Mutations in a nanobody against a metallo-beta-lactamase domain protein

The target is a metallo-beta-lactamase domain-containing protein from Acetobacteraceae.

Target sequence: MHVNYPDMQLRIVPVTPFRQNCSVLWNEKTRKAVIVDAGGDANVLLDFLKKNILEVEAILLTHGHLDHAGGVAALCRGLENTQVTRPDVIGPNIHDQFLLQSIVEQARHFGLSDLENADVDRFTQDGESLNYLGCTFRVVHVPGHTPGHVVFVDEKARFAFGGDVLFRGTIGRTDFAYGNSQQLIQGIKEKLLPLGDDIVIVPGHGGLTTLGAERASNPFLQR

Starting nanobody, numbered sequentially rather than by an antibody scheme: QVQLQESGGGLVQAGGSLRLSCAASGRLYELLIVGWYRQAPGKEREFVATIIGVNNTLYADSVKGRFTISRDNAKNTVYLQMNSLKPEDTAVYYCAANEIVRLLPTRVGESDYAYWGQGTQVTVSS

Modelled complex:
Amino acid sequence: MHVNYPDMQLRIVPVTPFRQNCSVLWNEKTRKAVIVDAGGDANVLLDFLKKNILEVEAILLTHGHLDHAGGVAALCRGLENTQVTRPDVIGPNIHDQFLLQSIVEQARHFGLSDLENADVDRFTQDGESLNYLGCTFRVVHVPGHTPGHVVFVDEKARFAFGGDVLFRGTIGRTDFAYGNSQQLIQGIKEKLLPLGDDIVIVPGHGGLTTLGAERASNPFLQR
Amino acid sequence: QVQLQESGGGLVQAGGSLRLSCAASGRLYELLIVGWYRQAPGKEREFVATIIGVNNTLYADSVKGRFTISRDNAKNTVYLQMNSLKPEDTAVYYCAANEIVRLLPTRVGESDYAYWGQGTQVTVSS
């Protein structure tokens, strides 16, 4: 049960022209925060943090695409001016390092100039636990959209930051040279669906869903 | 900055049904919590129902089993299906929403909502 689990608040801040769902999760009492997939628009994120008097403990990355990690460098520079402690930059899995190191090139393909390559403090591994805000996030490696894609699951609070793995009625695209649709579908079925039908997925794009709704009716999962 | 507009109210006989709609400006899926409140003449505004995300719902005891809240992000609309209506359900019904949500709430208060509609009248005759 959730006895003594921190009171947490969530806001989704759309960033970049892709309207990627950058999640800001914070402890209501301590005002400490975790940001998931700071993909761009660092000025918008910094204004939100200032307005809400939030101190960022960590930035978590689900995968290495430009709209999920391209704002990390700018955000970290801005935070040097507003808080003493530098946030940890954690994730994704090491197999996305090549994507993190090529965000400028990815952005150029779309005519975007404000995104930057991202340096992380530590990559994550499947099954590992992260402790921030008094919460525990389990890391689940679910490749196929990208090779290093991870999902961060709060098993006590029953929610997950799913990045571009699972969406309402669809899954992440896999038509990149490094993509693998069979691997993605298998990972969702074997690693995510067993976590429970009540788990809320906060996706990288679009609206929230649950593992139960997608298990029941997602066409990519009906085999 | 979000605008909410209720519709679907009206006069109905006891035992009947109505469906209220709440249309949101912008993208509904960015509103992480949406709820319904009601206010009868001479009474305080009271909680009716809320939906957090897709399907996490809370209901007031007085409406549980009779009312159903749902959302359709594609139509940018939240619904309150009201069945087995009683004269006591007569009130102005308000839609409310917020982009910020508390995780794991066992109840929600009016301070959890940043945006409110203007209300729609429901009258249940005996």

All structures here are computer models, and the effects on binding are predicted from them rather than measured.

1. Problem: Does the R102S/L104M mutant weaken or strengthen the binder's predicted association with the target? Solution: It weakens it greatly. In the starting binder, our first working design, these CDR3 residues both reach the target: R102 lies against target Q9, and L104 against target A157. The mutant cannot be placed on the target reliably, and we cannot tell whether the short serine, the flexible methionine or both are responsible.

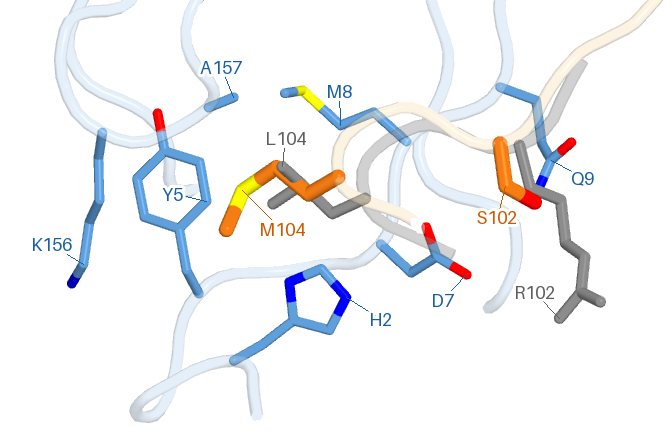
R102S and L104M near target Y5, Q9 and A157, with old side chains in gray, new ones in orange and target residues in blue. The close-ups each come from a single predicted structure, whose polar contacts are dashed; the text counts only contacts that most of the models share.

2. Problem: Does Y29L/L103W retain, exceed or fall short of the working design's predicted binding? Solution: It falls far short. Binder Y29, in CDR1, covers target G206 and G207. Binder L103 makes a backbone hydrogen bond with target M8 and nestles among M8, L25 and F159. Tryptophan may be too large for that space, and leucine may cover the glycines poorly, but no dependable model of the complex emerges to support either idea.

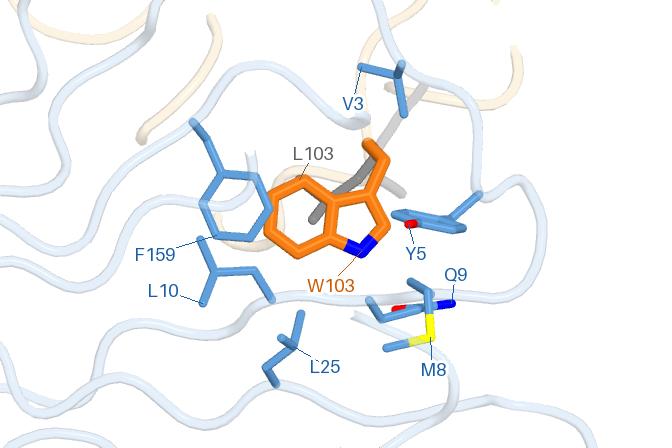
L103W among target M8, L10, L25 and F159.

3. Problem: So if we introduce E30Y, does predicted binding go down? Solution: Yes, it drops sharply. Binder E30, in CDR1, rests against target P14 and forms a salt bridge with target R19. Tyrosine is bulkier and has no negative charge to offer the arginine, which may be why this mutant finds no convincing bound position.

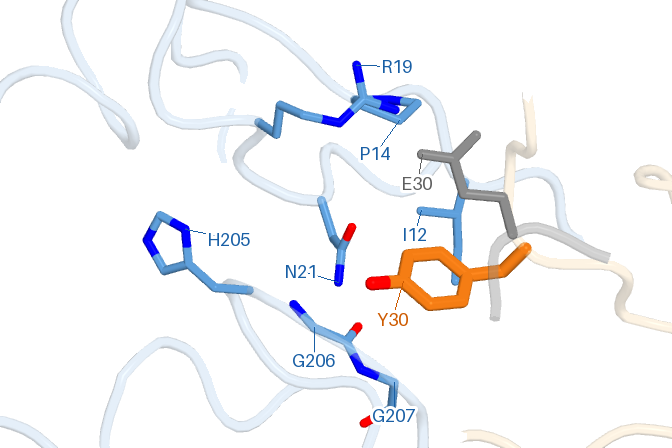
E30Y beside target P14, R19 and N21.

4. Problem: Does R102W/L104V strengthen or weaken the modelled complex? Solution: It weakens it severely. The binder side chain that meets target Q9 becomes a large, rigid aromatic, while the one that meets target A157 becomes shorter. How the mutant would sit is uncertain, so we cannot divide the blame between the mutations.

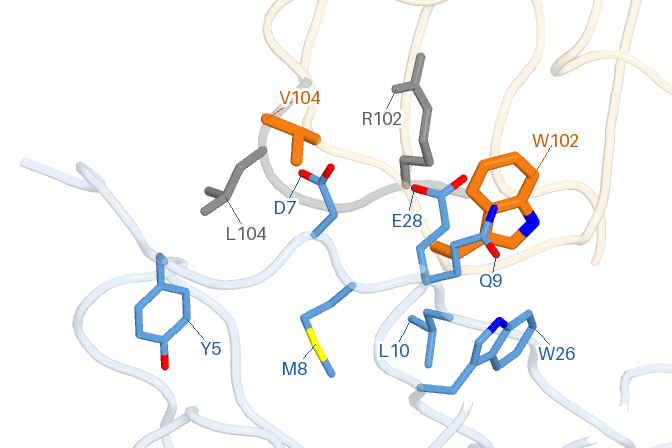
R102W and L104V, laid onto the working design's pose, near target Y5, Q9, W26 and E28.

5. Problem: We are deciding which designs to keep, so should we expect E30V to bind worse than the working design? Solution: Yes, much worse. Valine could in principle make a nonpolar contact with target P14, but it cannot form the salt bridge to target R19, and no reliable complex results. With both a large and a small neutral replacement failing, we can infer that the charge of binder E30 probably matters.

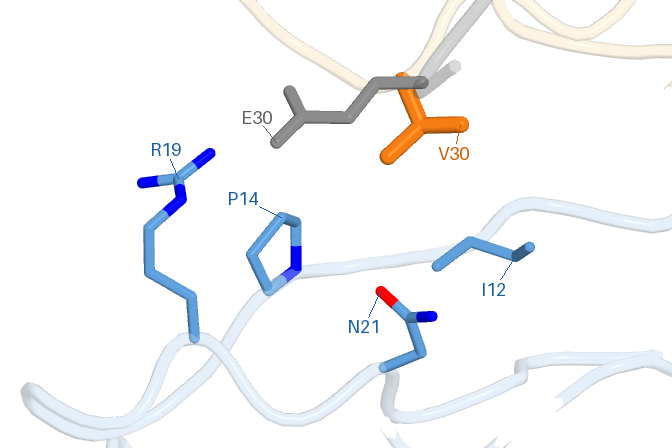
E30V near target I12, P14, R19 and N21.

6. Problem: How should L103F rank against the working design in predicted binding? Solution: Far below it. Phenylalanine keeps the position hydrophobic, yet the binder no longer has a well-defined placement. The likely reading is that the space among target M8, L25 and F159 suits the shape of leucine better than a broad ring. That also fits the earlier mutant containing L103W.

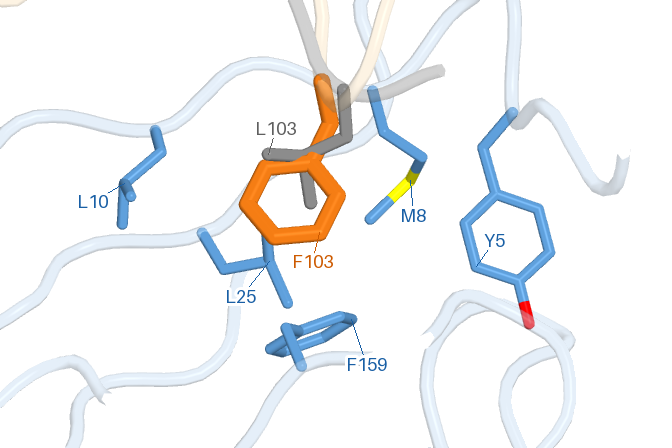
L103F with target Y5, M8, L10, L25 and F159.

7. Problem: Does L104I weaken or strengthen the predicted association? Solution: It weakens it greatly. Isoleucine is the same size as leucine but branches closer to the backbone, which might disturb CDR3. The mutant's placement is unreliable, and the original contact with target A157 hardly explains so large an effect. The starting binder remains the working design.

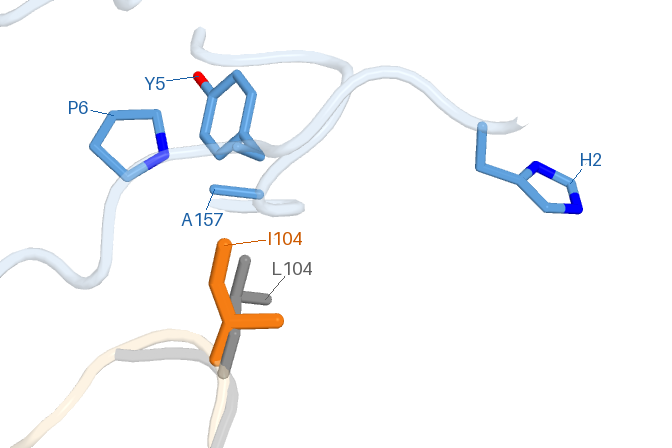
L104I near target H2, Y5, P6 and A157.

8. Problem: Does N56R/V101I retain, exceed or fall short of the working design's predicted binding? Solution: It exceeds it by a wide margin. Binder I101 keeps the backbone hydrogen bond that valine makes with target L10 and adds a nonpolar contact with that residue. Position 56, in CDR2, has no consistent target partner as either asparagine or arginine. Elsewhere, binder V54 reaches target T210, and binder R102 gains a salt bridge with target E28. This comparison cannot credit either mutation alone, and both enter the working design.

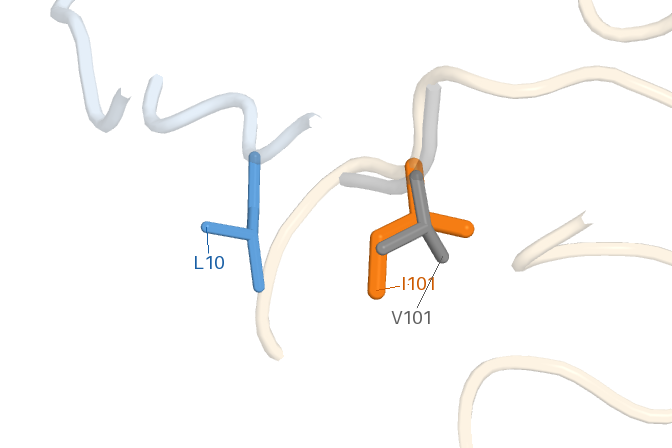
V101I beside target L10.

9. Problem: If we now introduce G53L, does predicted binding go down? Solution: No, it goes up. Glycine at this CDR2 position makes no lasting contact, whereas leucine settles against target V200 and L208, plausibly burying hydrophobic surface that was going unused. Binder R56 now hydrogen-bonds to the backbone of target A157 and R158, and binder L32 reaches target R11. The newly gained contacts with target T210 and E28 disappear. We carry G53L forward.

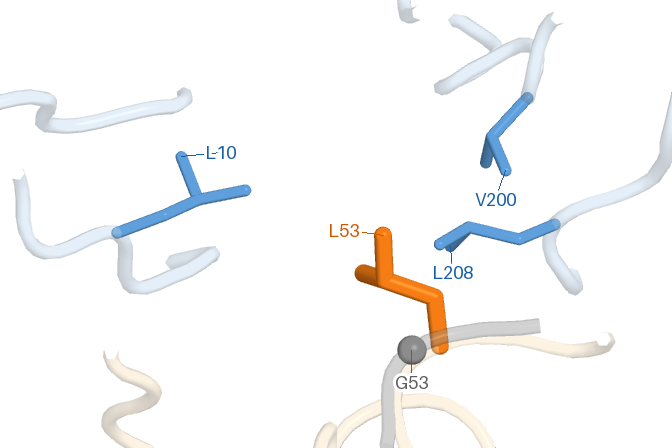
G53L with target L10, V200 and L208.

10. Problem: Does I101P strengthen or weaken the modelled complex? Solution: It weakens it drastically. Binder I101 pairs its backbone with that of target L10. Proline lacks an amide hydrogen and restricts the shape of the chain, so it probably disrupts this pairing, although there is no trustworthy model of the mutant complex in which to check.

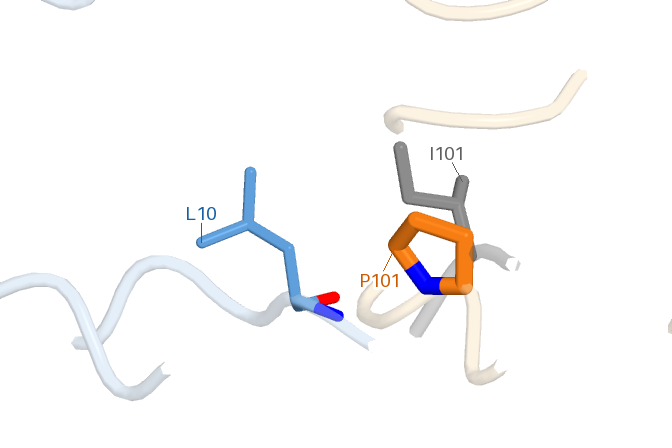
I101P, laid onto the working design's pose, beside target L10.

11. Problem: Should we expect I100E to bind worse than the working design? Solution: Yes, worse. Binder I100, in CDR3, touches target Q9, R11, W26 and F48. Glutamate stays against R11 and W26 and even forms a salt bridge with R11, but it gives up Q9 and F48, while binder L32 loses touch with target R11. Apparently the new charge pair does not repay the lost packing, perhaps because binder E99 already pairs with that arginine.

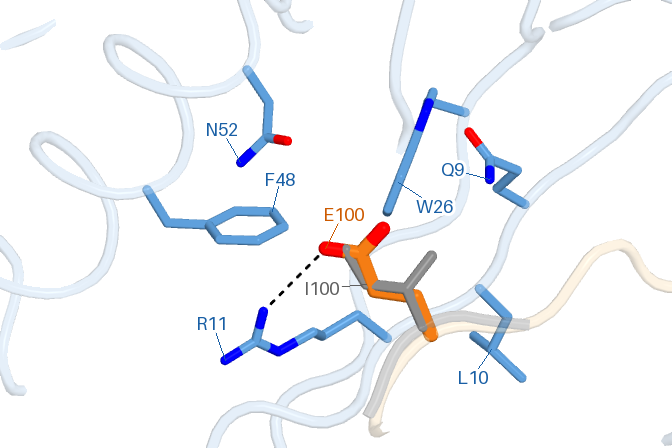
I100E among target Q9, R11, W26 and F48.

12. Problem: Where should L104G rank against the working design in predicted binding? Solution: Below it. In the working design, binder L104 lies against target Y5 and A157. Glycine trades those contacts for a backbone hydrogen bond with Y5. The effects also spread: binder L32 loses target R11 and I12, and binder L53 loses target V200, though binder V54 regains target T210. This suggests that L104 helps seat the other loops.

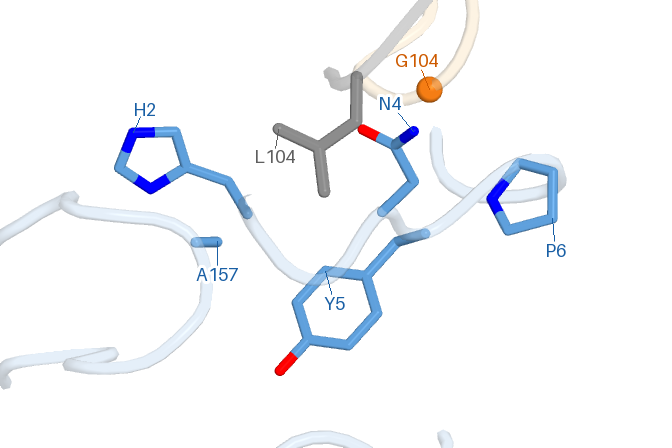
L104G near target N4, Y5 and A157.

13. Problem: Does Y29I/L104V weaken or strengthen the predicted association? Solution: It weakens it. Target G206 and G207, having no side chains, offer a surface suited to a flat tyrosine ring, and binder I29 keeps no regular contact there or elsewhere. Binder V104 holds on to target Y5 but exchanges A157 for M1. Binder E30 loses its salt bridge to target R19, and binder L32 and I101 lose their packing against target R11 and L10, respectively. Binder V54 gains target T210. Either mutation could contribute to the decline.

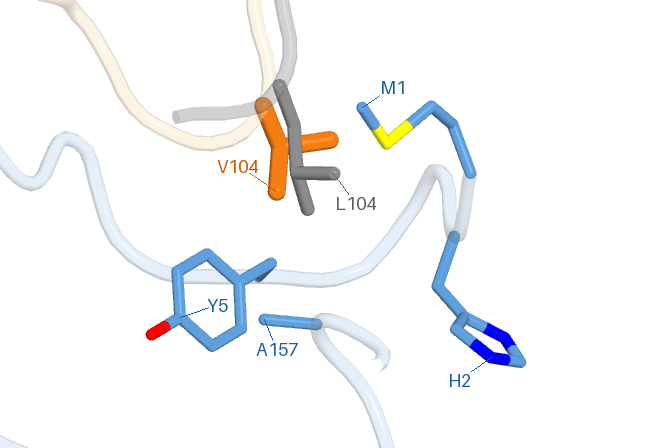
L104V near target M1, H2, Y5 and A157.

14. Problem: Does I101V/L104G retain, exceed or fall short of the working design's predicted binding? Solution: It roughly retains it. Binder V101 preserves the backbone hydrogen bond to target L10 without the extra packing, and binder G104 leaves target Y5 and A157, only grazing N4. Binder L53 loses target V200 and binder R56 loses its hydrogen bonds, while binder V54 gains target T210. These changes, mostly losses, do not explain the level result. The working design stays as it is.

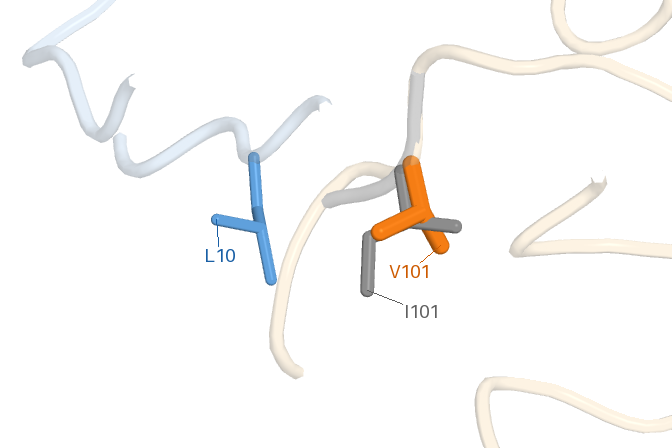
I101V beside target L10.

15. Problem: So if we introduce I101V alone, does predicted binding go down? Solution: No, it goes up. The backbone hydrogen bond to target L10 survives, but position 101 no longer packs there, and binder L103 loses target L25, so the contacts do not account for the gain. Comparison with the previous mutant suggests that L104G cancels the benefit of valine. The result also hints that N56R drives the improvement in mutant 8, though G53L has since changed the setting. V101 returns to the working design.

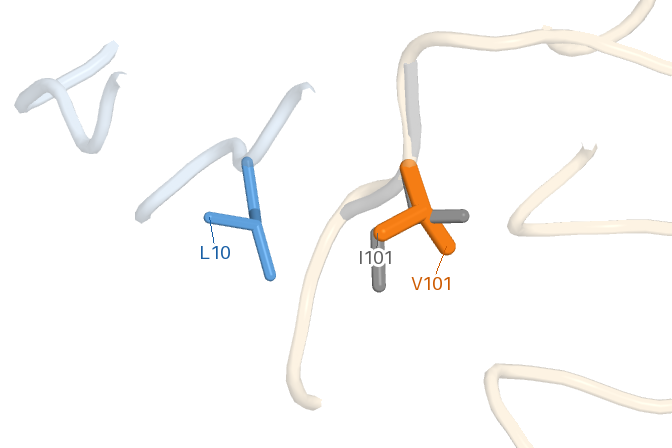
I101V as a single mutation, with target L10.

16. Problem: Does L32D strengthen or weaken the modelled complex? Solution: It weakens it greatly. Binder L32, in CDR1, sits among target L10, R11, I12 and L208. Aspartate merely brushes I12 and L208, and binder E30 loses its contact with target P14. A short, charged side chain probably pays heavily for shedding water in this largely hydrophobic patch, even with an arginine nearby. We keep L32.

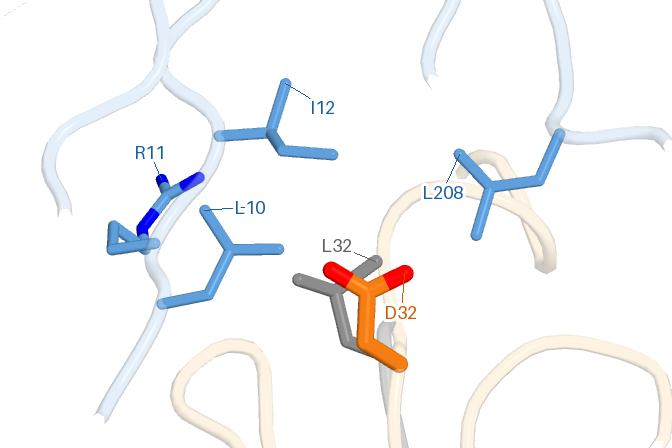
L32D among target L10, R11, I12 and L208.

The best design overall is mutant 15, which differs from the start by G53L and N56R. It is predicted to bind far better than the starting nanobody, and its interface is modelled with confidence.

Final sequence: QVQLQESGGGLVQAGGSLRLSCAASGRLYELLIVGWYRQAPGKEREFVATIILVNRTLYADSVKGRFTISRDNAKNTVYLQMNSLKPEDTAVYYCAANEIVRLLPTRVGESDYAYWGQGTQVTVSS

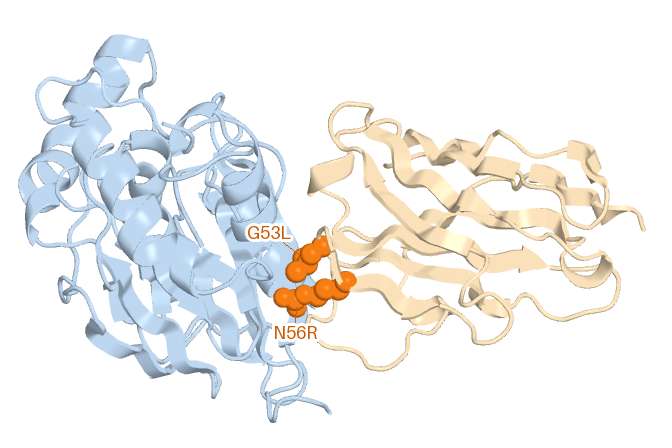
The whole final complex, with the target in pale blue, the binder in pale orange and the side chains introduced by G53L and N56R as orange spheres.

What, then, does this target want from a binder? In CDR3, the predictions favor backbone pairing with the target strand that carries M8 and L10, supplied by binder L103 and V101. They prefer valine at 101 in the final setting, leucine at 103 and 104, and hydrophobic isoleucine at 100, against target W26 and F48. Binder E99 pairs with target R11, though no mutant tests it.

In CDR1, they favor glutamate at 30 facing target R19, leucine at 32 in the hydrophobic patch and, less certainly, tyrosine at 29 over target G206 and G207. In CDR2, they favor leucine at 53 against target V200 and L208, and probably arginine at 56, which reaches the backbone of target A157 and R158.

The predictions argue against proline at binder position 101, aromatic rings at 103, acidic residues at 32 or 100, neutral replacements at 30, and removing or rebranching the side chain at 104.